The starting design is an 89-residue minibinder with three helices, two of which lie against the bacterial UPF0237 protein DBY32_05990.

Target sequence: MRIVVTIVGKDRVGIIARVSNVLAEHNINILNINQNIMDGFFNMVLIANMENADLQLDKLKEVFNTLGEELGVEARVQSEDIFTAMHRI

Starting design: DNHFSDDEIKAMAKAILQVIDKVLEEFKEELKKSDEEFTKEELEEKFEEIFERTFEEVFGKVIKNPEIREKQREMLKQQFKQIFDFFYQ

Binder helix 1 runs across the target's strand residues Val8, Phe41 and Arg76 to its helical Ile82, Phe83 and Met86. Binder helix 3 passes over target Met38, Asn34, Asn43, Val45 and Ile47 and ends near the same target helix. All structures and binding effects here come from a computer model's assessment of the interface, not from measurement. Each mutant is built on, and compared with, the current lead, initially the starting design.

## Mutant 1

F4V+D21L is predicted to bind more weakly. Binder Phe4 rests against target Asp39, whereas the shorter valine holds no steady contact. Binder Leu21 touches target Arg76 and Gln78 but cannot form aspartate's salt bridge to the arginine. Either loss could be responsible.

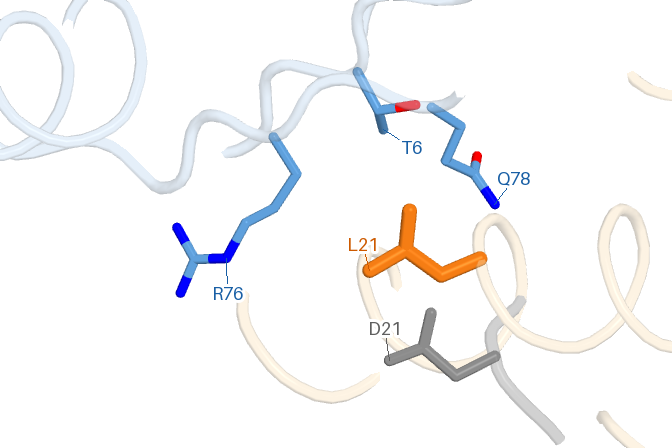
D21L beside target Thr6, Arg76 and Gln78, with the old side chain gray, the new one orange and target residues blue. Dashes in these pictures mark polar contacts in a single prediction; only those that persist from model to model count as bonds in the text.

## Mutant 2

M75F leaves predicted affinity about the same. The new ring keeps methionine's contacts with target Asn36 and Asn43 and trades Phe41 for Gln35, while binder Gln79 loses its hydrogen bond to target Asn43. Gains and losses may cancel.

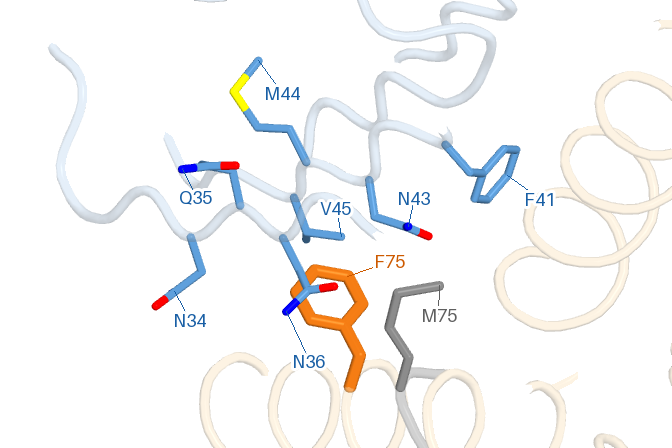
M75F with target Gln35, Asn36, Phe41 and Asn43.

## Mutant 3

With D21R+Q79E, predicted affinity decreases sharply. The model cannot place the binder with confidence, so any explanation rests on the old contacts. Binder Arg21 would put a positive charge where aspartate pairs with target Arg76. Binder Glu79 would bring a negative charge, costly to bury, where glutamine hydrogen-bonds to target Asn43 and touches Val45.

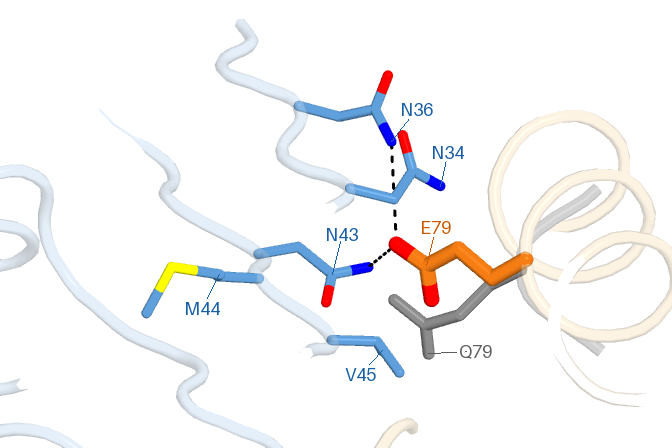
Q79E with target Asn34, Asn43 and Val45.

## Mutant 4

H3N+L31V+Y88W makes no clear difference to predicted binding. Binder Asn3 only grazes target Asp39, and binder Val31 gives up leucine's contact with target Met86. Like tyrosine, binder Trp88 lies against target Met86 and His87, which may be enough to preserve this edge of the interface.

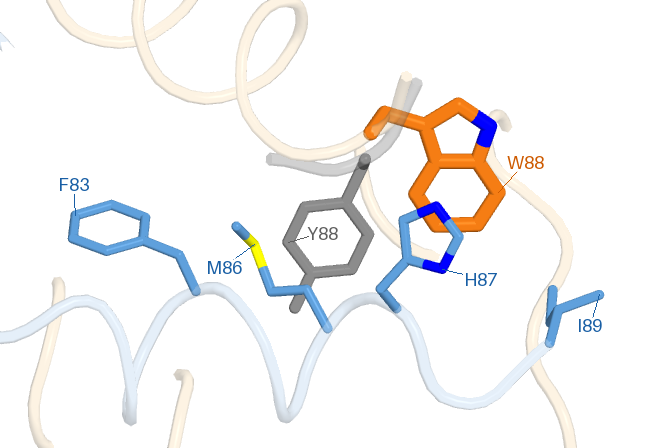
Y88W with target Phe83, Met86 and His87.

## Mutant 5

M12V+F27V+Q79S is predicted to weaken binding. All three side chains shrink. Binder Val12 still reaches target Phe41, but binder Val27 loses target Met86, and binder Ser79 lacks glutamine's hydrogen bond to target Asn43 and only brushes Val45. Lost reach at positions 27 and 79 is a plausible cause.

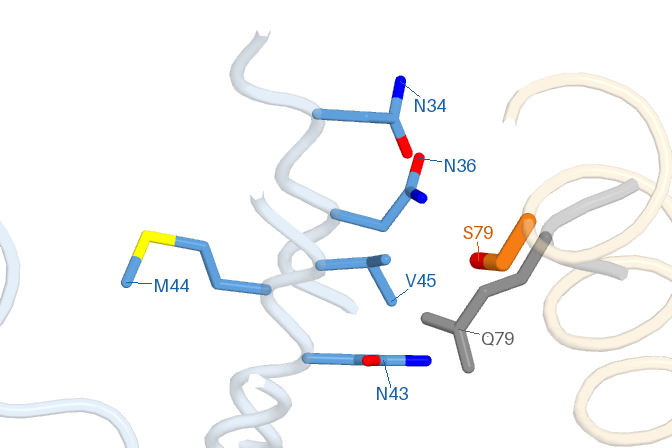
Q79S with target Asn36, Asn43 and Val45.

## Mutant 6

L31V+M75I+F86V is predicted to bind more tightly and becomes the current lead. Binder Val31 moves from target Met86 to Ala85, and binder Ile75 keeps only target Asn36 among methionine's partners. Binder Val86 retains target Ile47, drops the ring's contact with target Leu31, and makes a backbone hydrogen bond to target Arg2.

Smaller side chains may let the helices settle better, since binder Phe4 now also reaches target Met38 and binder Ile20 reaches target Thr6. No single substitution can take the credit.

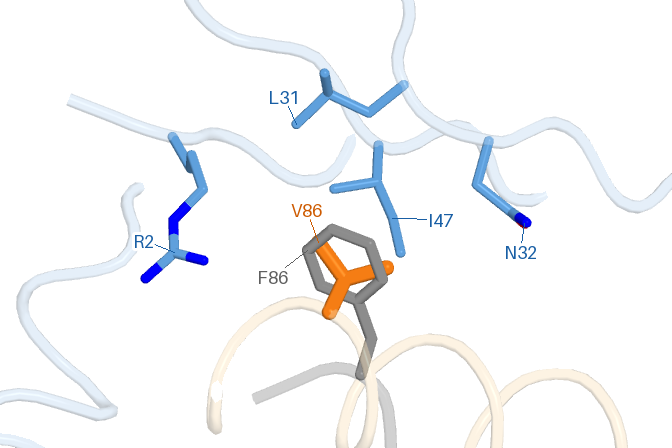
F86V with target Arg2, Leu31 and Ile47.

## Mutant 7

N2K+F4V+A13I is predicted to bind far more weakly. Binder Lys2, like asparagine, hardly meets target Asp39. Binder Val4 forfeits the ring's contacts with target Met38, Asp39 and Phe41. Binder Ile13 keeps target Val8 and adds Gly9 and Glu74, but loses Phe41, and its branched bulk may crowd the sheet. F4V has now appeared in two mutants with lower predicted affinity, which casts suspicion on it without isolating it.

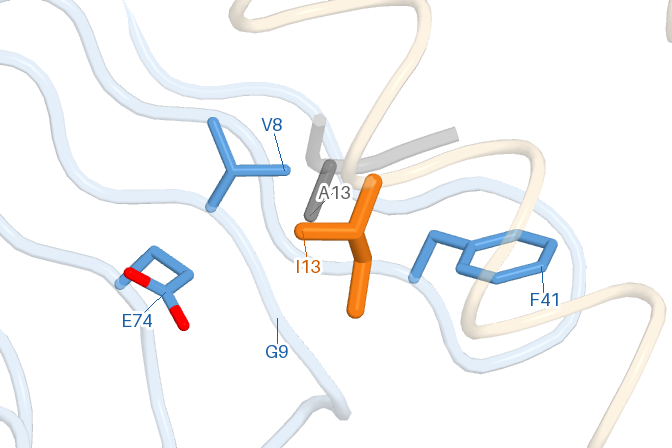
A13I with target Val8, Gly9, Phe41 and Glu74.

## Mutant 8

Predicted affinity holds steady with D21Q+K28H. Binder Gln21 loses the salt bridge to target Arg76 and only skims Gln78. Binder His28 exchanges lysine's contact with target Ile82 for a hydrogen bond to the backbone of target Asp81. Either the salt bridge is dispensable or the new bond compensates.

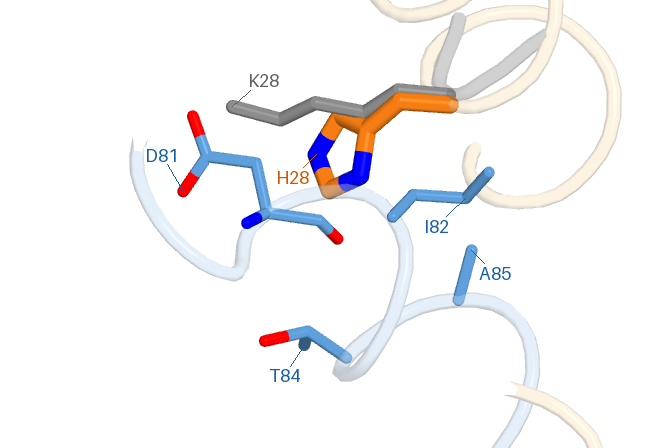
K28H with target Asp81 and Ile82.

## Mutant 9

Q82M is predicted to strengthen binding and joins the current lead. Binder Gln82 touches target Asn32 and hydrogen-bonds to Asn34. Methionine gives up that bond but stays against both residues and extends to target Ile33, Val45 and Ile47. As the only substitution, it earns the credit, probably because a flexible nonpolar chain covers this hydrophobic patch better than an amide.

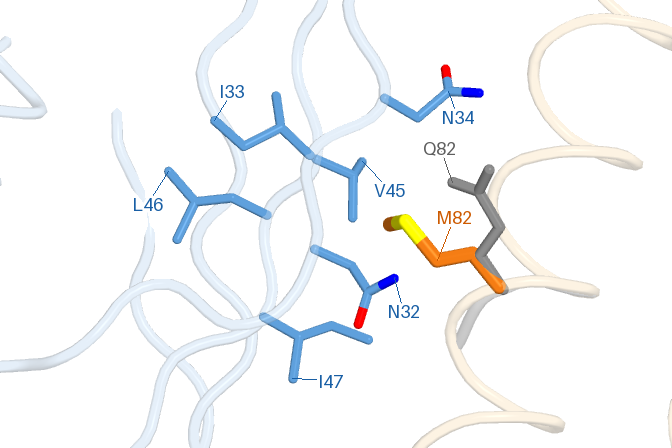
Q82M with target Asn32, Ile33, Asn34, Val45 and Ile47.

## Mutant 10

With A13S+Q72H, predicted affinity increases, and both substitutions are carried forward. Binder Ser13 stays small, keeping target Val8 while losing Phe41. Binder His72 sits against target Met38 and Phe41, which glutamine only grazes in the preceding lead. A flat ring plausibly suits these nonpolar neighbors, although serine's share is unknown.

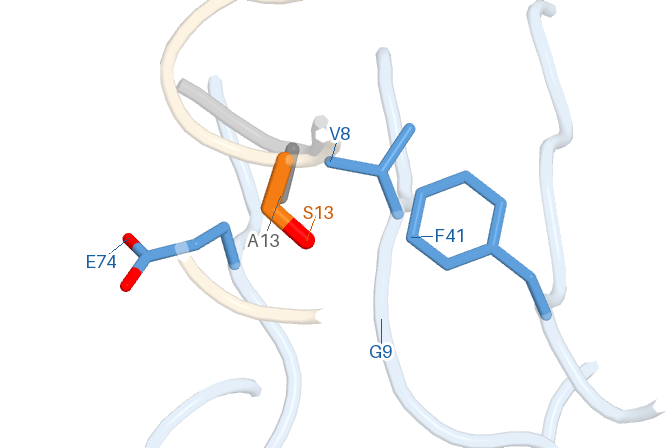
A13S with target Val8 and Phe41.

## Mutant 11

Y88W has no clear effect on predicted binding. In the current lead, binder Tyr88 touches target Ile89, and tryptophan leans on target Met86 instead. One peripheral contact seems as good as the other.

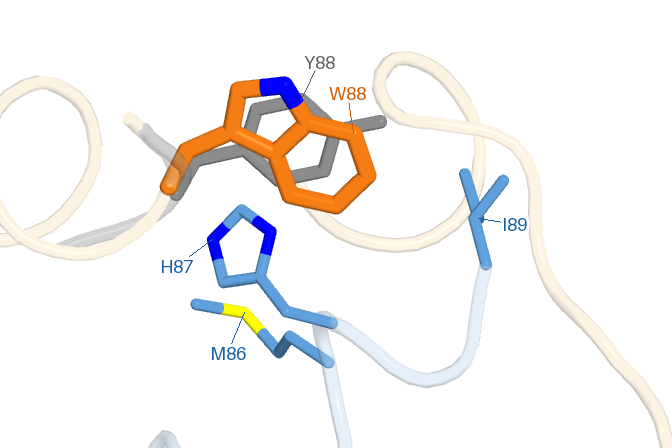
Y88W with target Met86 and Ile89.

## Mutant 12

L17I+E37K+F87M is predicted to bind about as tightly as the current lead. Binder Ile17 keeps target Thr6, Val8 and Arg76 but loses Glu74. Binder position 37 stays clear of the target with either charge. Binder Met87 retains target Phe83 and adds Met86, while releasing Arg2, Val4, Ile47 and Glu80. The contacts do not explain why this costs so little.

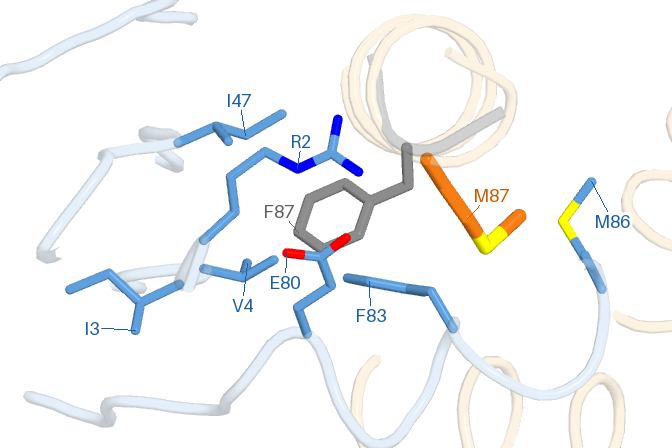
F87M with target Arg2, Val4, Ile47, Glu80, Phe83 and Met86.

## Mutant 13

F87M alone leaves predicted affinity essentially unchanged. Here binder Met87 keeps target Arg2, Ile47 and Phe83, loses Val4 and Glu80, and makes backbone hydrogen bonds to target Arg2 and His87. The site appears to accept a sizable nonpolar side chain, aromatic or not.

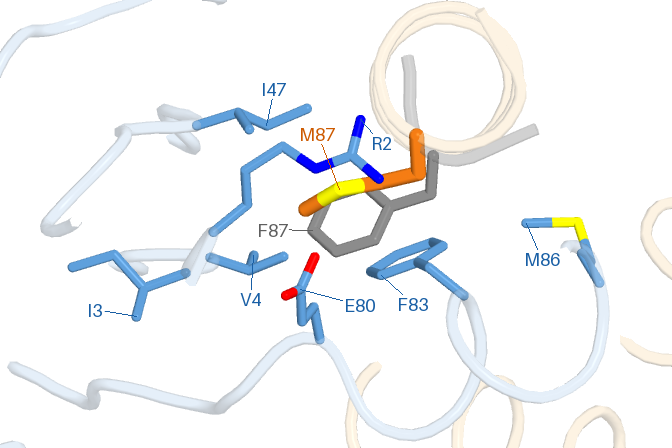
F87M with target Arg2, Ile47 and Phe83.

## Mutant 14

H3N+E67R neither raises nor lowers predicted affinity appreciably. Histidine and asparagine at binder position 3 both merely brush target Asp39, and binder position 67 has no lasting target contact with either charge. Both probably lie too far out to matter.

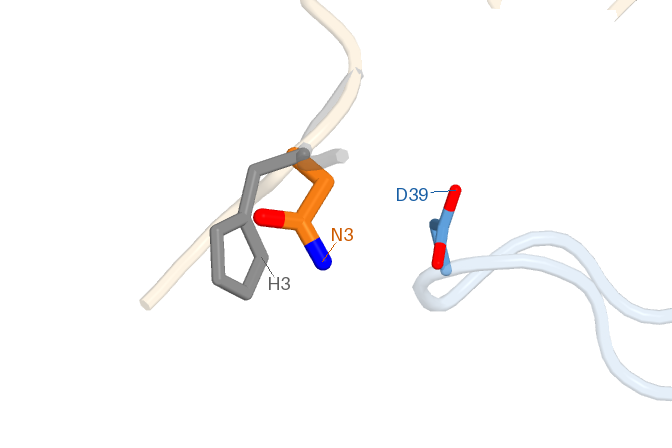
H3N with target Asp39.

## Mutant 15

With H3N+I20V+F87M, predicted binding stays level. Binder Asn3 remains marginal, and the shorter binder Val20 loosens isoleucine's contact with target Thr6. Binder Met87 again holds target Phe83, along with Arg2. A little trimming at position 20 seems tolerable in this combination.

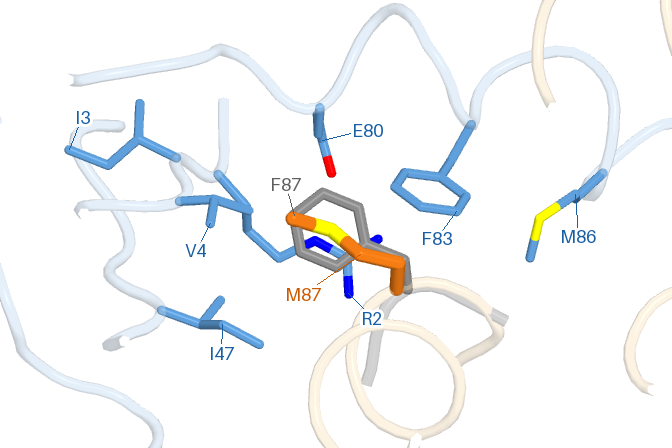
F87M with target Arg2 and Phe83.

## Mutant 16

K71Q+V86T produces no real change in predicted affinity. Binder Gln71 lies against target Met38 as lysine does, suggesting that charge is unimportant there. Binder Thr86, similar to valine in shape, keeps the target Ile47 contact and the backbone bond to Arg2. It adds a hydrogen bond to target Asn32, which may only repay the cost of taking a hydroxyl out of water.

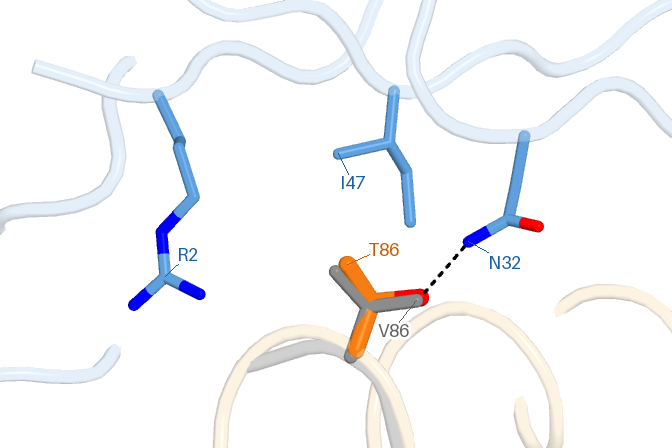
V86T with target Arg2, Asn32 and Ile47.

## Mutant 17

F87M+Y88W is predicted to bind much as the current lead does. Binder Met87 keeps only target Phe83 among the ring's packing partners, and binder Trp88 shifts from target Ile89 to Met86. Both make backbone hydrogen bonds to target His87. Each substitution is neutral alone, and pairing them adds nothing evident.

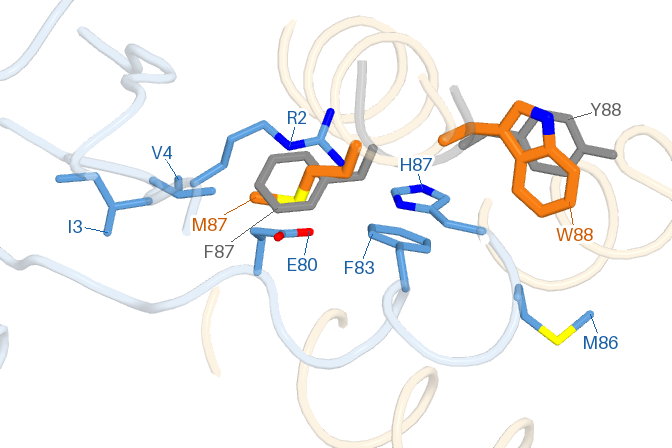
F87M+Y88W with target Arg2, Phe83, Met86 and His87.

## The final design

The best design is mutant 10, carrying A13S+L31V+Q72H+M75I+Q82M+F86V. It is predicted to bind far more tightly than the starting design, and its interface is modelled with confidence.

Final design: DNHFSDDEIKAMSKAILQVIDKVLEEFKEEVKKSDEEFTKEELEEKFEEIFERTFEEVFGKVIKNPEIREKHREILKQQFKMIFDVFYQ

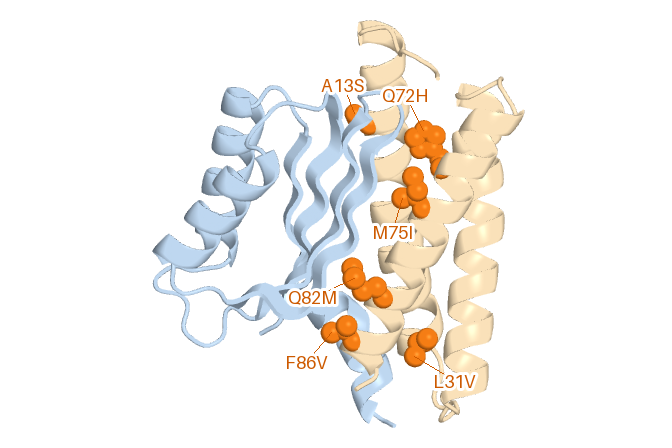
The final complex, with the target pale blue, the binder pale orange and side chains that differ from the start as orange spheres.

## What this target wants

The predictions favor nonpolar coverage of the target's sheet and adjoining helix. The clearest case is methionine at binder position 82, reaching target Ile33, Val45 and Ile47. Nearby, binder position 86 suits compact valine or threonine, and position 87 takes phenylalanine or methionine against target Phe83. Binder Ile16, Leu17, Leu24 and Ile83 supply further hydrophobic contact, though only Leu17 is varied here, with isoleucine tolerated.

Around target Met38 and Phe41, the favored designs have rings at binder positions 4 and 72 and a small residue at position 13, facing target Val8. They also carry binder Val31 and Ile75, and keep binder Gln79 bonded to target Asn34 and Asn43. Opposite target Arg76, binder position 21 works as aspartate, or as glutamine when accompanied by His28.

On evidence from combined substitutions only, the predictions argue against shrinking binder Phe4 or Phe27, adding bulk at position 13, placing leucine or arginine at position 21, and shortening or charging Gln79. The substitutions tried at binder positions 3, 37, 67, 71 and 88 offer no predicted gain.